Side-chain swaps in a minibinder against a bacterial carrier domain-containing protein

The starting design is a helical minibinder of 68 residues: SIDALYRRVAAKAYIIFGPPYMFLFILESIERQVARETGDPERARRLKEEILREYLDDPDIARAVRAQ

Its target is a bacterial carrier domain-containing protein, or possibly one domain of it: MTYSSEVPIERAGIIELITTSAQDVLQMRDGAGEQLPVLGEETRLIGQGAILDSLGLVSLIVEVEQRLSDELGINLILADERAMSQKRSPFRSIGALADYICDLIAEQGAHA

All structures here are predicted, and every binding outcome is inferred from them rather than measured.

The binder rests two helices against the target. On helix 1, V9, K12, A13 and F17 gather around target V58, while I16 lies on target A79 in a loop. Binder K12 also forms a salt bridge with target E65, and R8 hydrogen-bonds to target Q66. On helix 2, I26, S29 and Q33 cover target L55. Each trial makes swaps in the best design so far, and residues belong to the binder unless marked as the target's.

1. What does I15→V + E28→D do? The pair is expected to help, and both swaps carry forward. On helix 1, I15 grazes target A79 and D80, whereas the smaller valine grazes only the former. Position 28 on helix 2 has no lasting contact either way, so the contacts do not explain the gain.

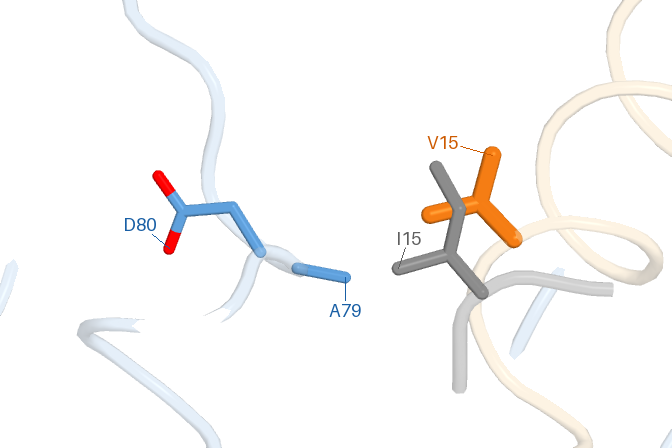
I15→V is shown beside target A79 and D80, with the old side chain gray, the new one orange and target residues blue. Here and below, any dashes link polar atoms that lie close in one sampled model; only those that persist from model to model count as bonds in the text.

2. How does Y6→W + I16→V fare? Predicted affinity falls, and the pair is dropped. On helix 1, position 6 trades a light touch on target S59 for packing against target L55, which Q33 stops covering. Valine at 16 hardly reaches target A79 and M84, where isoleucine sits snugly. Lost nonpolar packing may be the cost, though neither swap is tested alone.

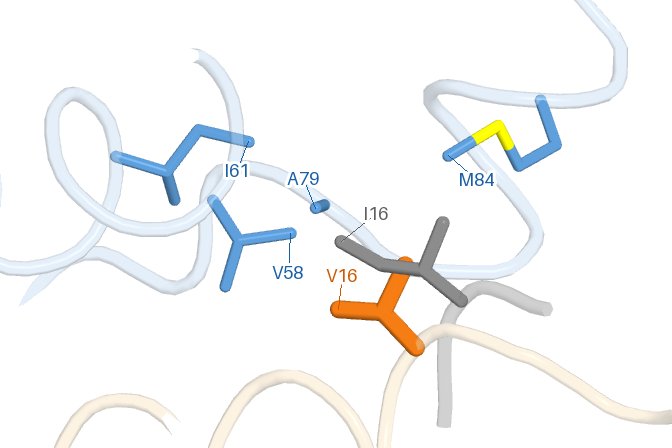
I16→V is shown with target V58, I61, A79 and M84.

3. What comes of L5→A + A13→T + I16→L + R36→K? The calculation strongly disfavors the set, so none is kept. Threonine brings a branched, polar side chain to position 13 and loosens its fit against nonpolar target V58. On helix 2, K36 lacks arginine's hydrogen bond to the backbone of target R29 and only brushes target D30. A5 loses a faint contact with target V62, while L16 still meets target A79 and M84. The blame could be shared.

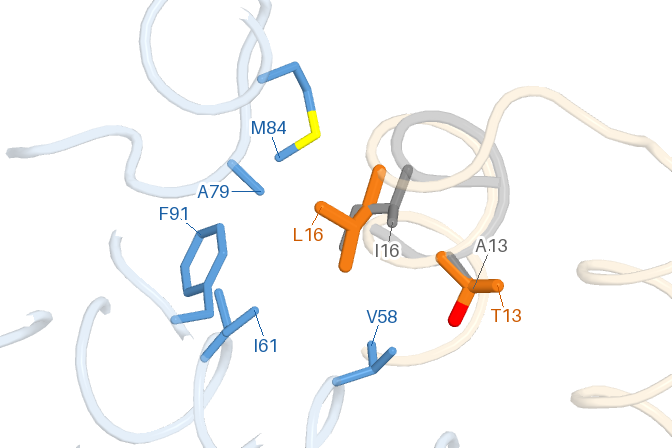
I16→L and A13→T appear with target V58, I61, A79, M84 and F91.

4. What happens with K12→A? It comes out ahead in the prediction and is kept. Lysine's salt bridge to target E65 and packing on target V58, I61 and V62 give way to light contacts, and I26 eases off target L55. In exchange, V15 settles onto target A79 and D80, and F17 onto target S54. A small side chain may let this end of helix 1 seat more closely, outweighing the salt bridge.

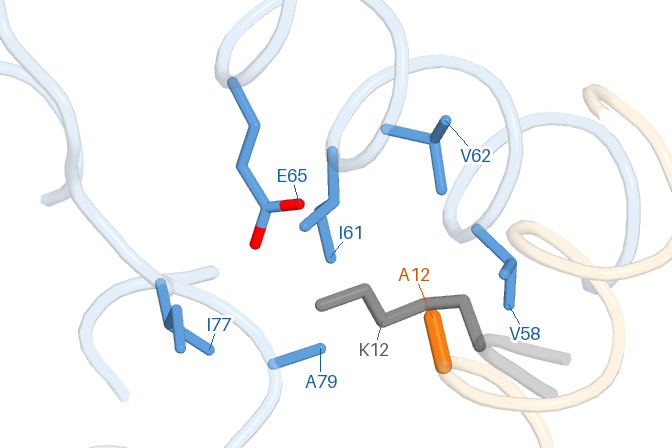
K12→A is shown among target V58, I61, V62, E65, I77 and A79.

5. Where does L5→P + A13→L + I26→N + R36→M lead? It underperforms badly in silico and is discarded. No reliable binding arrangement emerges, so the new contacts are unknown. Proline can disrupt helix 1, leucine may crowd target V58 where A13 fits, and asparagine may not reproduce I26's packing on target S54. The replaced R36 only skims target D30.

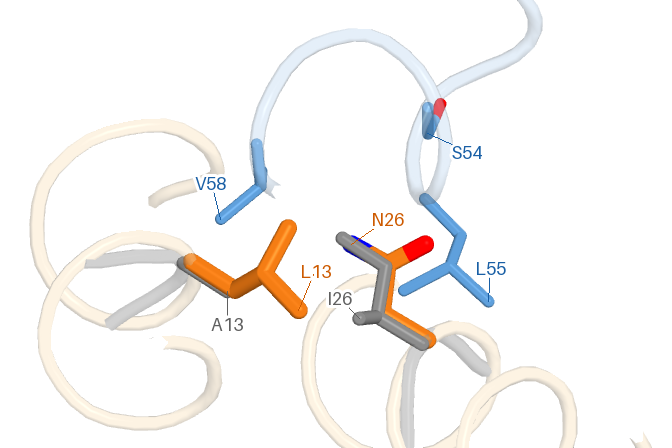
A13→L and I26→N are laid onto the earlier design's pose, beside target S54, L55 and V58.

6. What is the effect of A12→K + S29→A? Predicted affinity falls steeply, and neither swap stays. Lysine regains its salt bridge with target E65 and I26 returns to target L55, but V15 loses its packing on target A79. Position 29 lies against target L55 as either serine or alanine. Lysine may again hinder the seating of helix 1, though losing serine's hydroxyl could also matter.

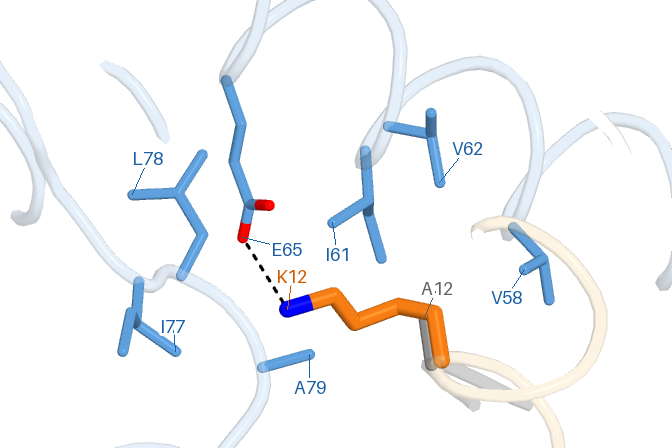
A12→K is shown with target V58, I61, V62, E65 and A79 among its neighbors.

7. How does the design respond to D3→E + P20→G + Y21→M + E42→A? The calculation favors it, and all four swaps join the best design so far. They sit on helix 1, the following loop, helix 2 and helix 3, respectively, and none has a steady contact with the target before or after. An effect on the binder's own shape is possible, but the contacts offer no explanation.

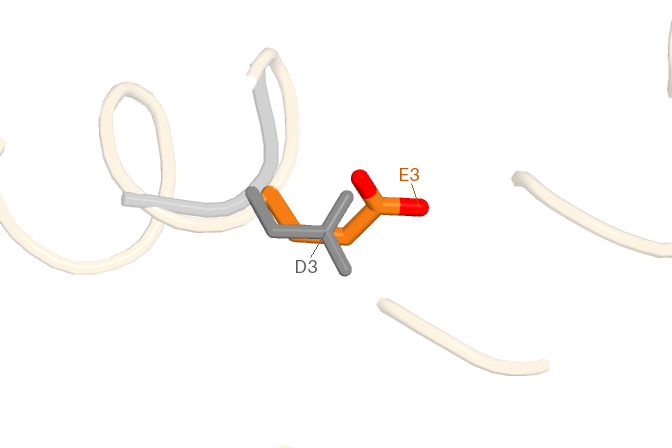
D3→E is shown with no target residue near enough to draw.

8. What about R8→S + A12→L + S29→N + Q33→I? The set is expected to hurt greatly and is left behind. This variant cannot be placed on the target with confidence. Beforehand, R8 lies along target V62, pairs with target E65 and hydrogen-bonds to target Q66, a span serine is too short to cover. Added bulk at 12 may also interfere, as may the changes at 29 and 33 beside target L55.

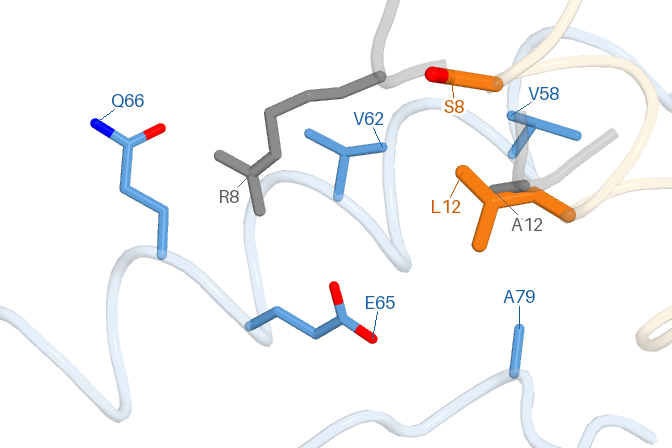
A12→L and R8→S appear with target V58, V62, E65, Q66 and A79.

9. How does R8→N + F17→I compare? It comes out far behind in the prediction and is rejected. Short, neutral asparagine loses arginine's links to target E65 and Q66 and merely grazes target V62. I17 keeps target V58 but misses target S54, which the phenylalanine ring reaches. Either loss could matter, and new packing between I16 and target I61 does not compensate.

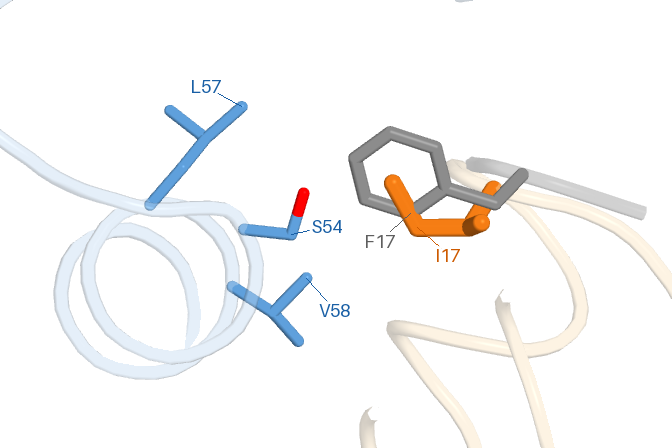
F17→I is shown beside target S54, L57 and V58.

10. What follows from V9→Y + A12→W + V15→H + I16→S? Predicted affinity falls sharply, so the set is dropped. With no trustworthy model of this complex, only the earlier contacts offer clues. Large rings at 9 and 12 probably crowd target V58 and V62. Histidine replaces a valine resting on target A79 and D80, and polar serine seems a poor substitute for I16 against target A79, M84 and F91.

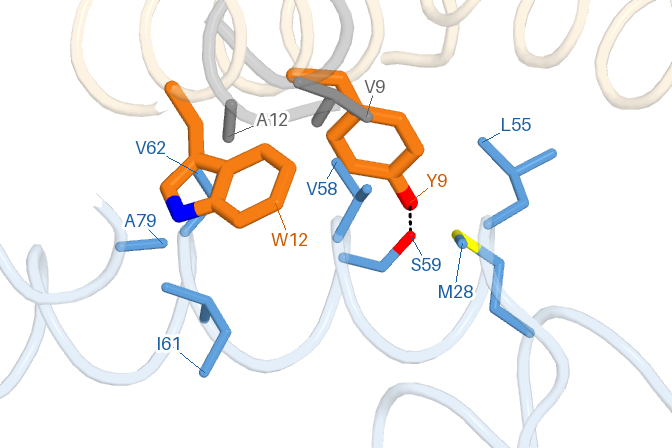
V9→Y and A12→W appear with target M28, L55, V58, S59, I61, V62 and A79.

11. How does L5→I + F17→A + I26→Q + E37→K turn out? It is heavily disfavored by the calculation and goes no further. A17 gives up the ring's contacts with target S54 and V58, K37 loosens from target M28, and I5 stays peripheral. Q26 gains a hydrogen bond to the backbone of target S54 and packing on target L55 and V58. Yet R8 loses its bond to target Q66, V9 its packing on target V58, and I16 moves from target M84 to V58, suggesting that helix 1 shifts unfavorably.

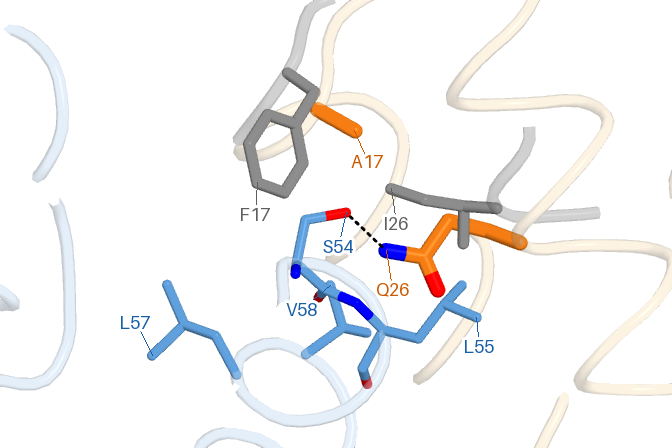
I26→Q and F17→A are shown with target S54, L55, L57 and V58.

12. What does V15→I + F17→A bring? The pair underperforms by a wide margin in silico and is not kept. Isoleucine rests on target A79 and D80 just as valine does, whereas alanine no longer reaches target S54 or V58. The missing aromatic ring is therefore the likelier cause.

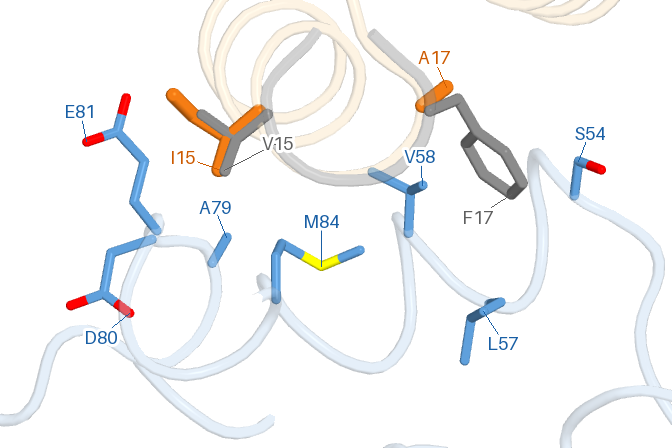
V15→I and F17→A appear with target S54, L57, V58, A79, D80, E81 and M84.

13. What does A12→K do by itself? It is expected to hurt, so alanine stays. The salt bridge to target E65 returns, but V15 loses its packing on target A79 and D80, and F17 on target S54. This mirrors trial 4 and supports the idea that lysine makes its contacts at its neighbors' expense.

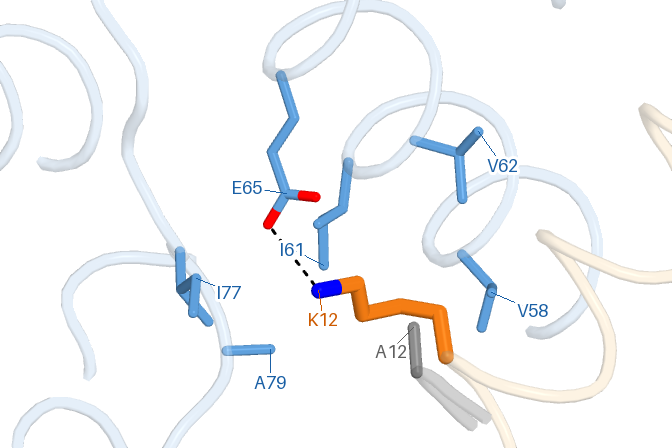
A12→K is shown among target V58, I61, V62, E65, I77 and A79.

14. How does D28→E fare? Predicted affinity stays about level, and D28 remains. Both side chains are acidic and neither steadily touches the target, so their small difference in length appears unimportant here.

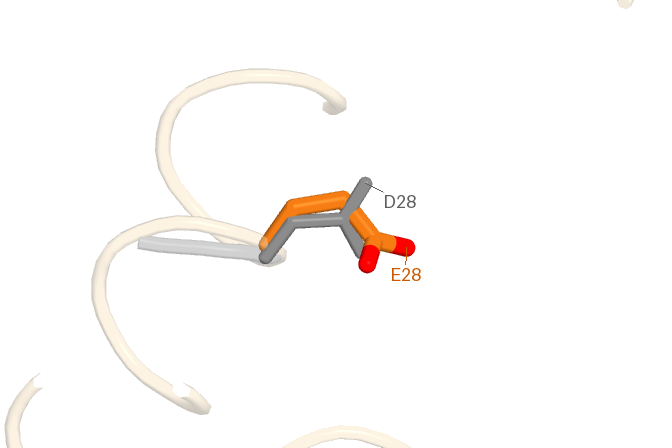
D28→E is shown with no target residue within drawing range.

15. What happens with V15→Y + I16→F? It lands far behind in the prediction and is set aside. Y15 keeps target D80 but leaves target A79. F16 also leaves that alanine, reaching target L57 and I61 while retaining target M84 and F91. The larger rings may push helix 1 off the target loop, although their effects cannot be separated.

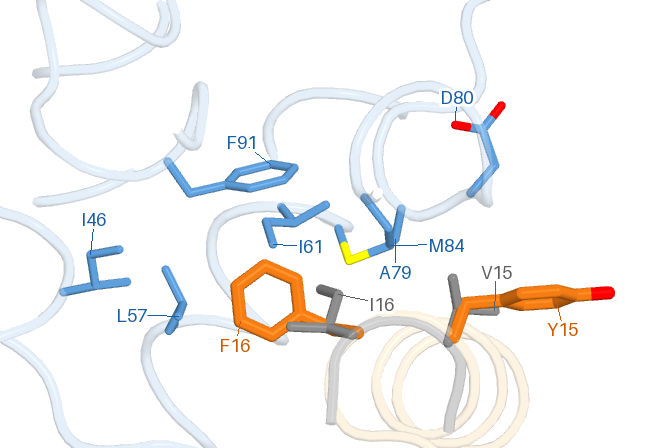
I16→F and V15→Y appear with target I46, L57, I61, A79, D80, M84 and F91.

16. Where does V15→I + A42→E lead? The calculation sees little difference, and the best design so far stands. Either branched side chain at 15 sits on target A79 and D80, and position 42 stays clear of the interface. This tolerance strengthens the case that F17→A drives the loss in trial 12.

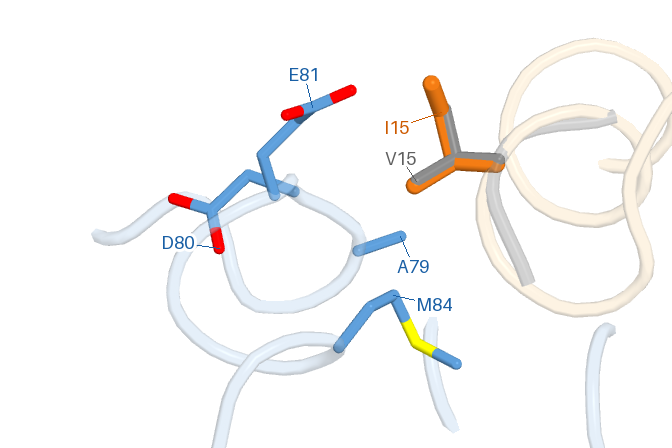
V15→I is shown beside target A79, D80, E81 and M84.

17. What comes of Y6→L + A12→I + V15→A + E37→D? Predicted affinity falls a long way, and the set is discarded. I12 presses on target V58, I61, V62 and A79, but R8 and V9 lose their packing on target V62, and R8 its bond to target Q66. A15 gives up target D80, and L6 and D37 miss target M28, though M22 gains target S54. Bulk at 12 may again displace its neighbors, with the other swaps possibly adding to the cost.

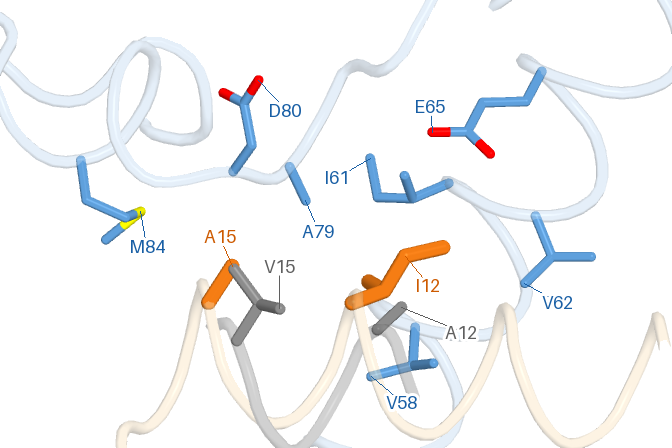
A12→I and V15→A appear with target V58, I61, V62, E65, A79, D80 and M84.

The overall best design comes from trial 7 and far outperforms the start in silico. It carries D3→E + K12→A + I15→V + P20→G + Y21→M + E28→D + E42→A, and its interface is predicted with confidence.

Its sequence is: SIEALYRRVAAAAYVIFGPGMMFLFILDSIERQVARETGDPARARRLKEEILREYLDDPDIARAVRAQ

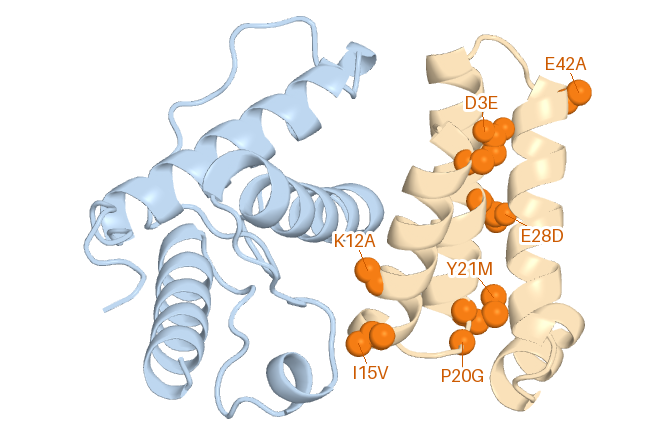
The final complex shows the target in pale blue and the binder in pale orange, with side chains that differ from the start as orange spheres.

Against this target, the predictions favor a closely seated, mostly nonpolar helix 1. Compact V9 and A13 meet target V58, valine or isoleucine at 15 covers target A79 and D80, and I16 fits against target A79, M84 and F91. They also favor the ring of F17 over target S54 and V58, and a long, positive R8 reaching target E65 and Q66. Helix 2 adds I26 on target S54, small S29 on target L55 and E37 on target M28.

The clearest computed preference, tested alone in both directions, is alanine over lysine at 12, even at the price of a salt bridge. The others rest on combined swaps and are less certain. They argue against adding bulk at 9, 12 or 13, putting large rings at 15 and 16, or shortening R8, I16 or F17.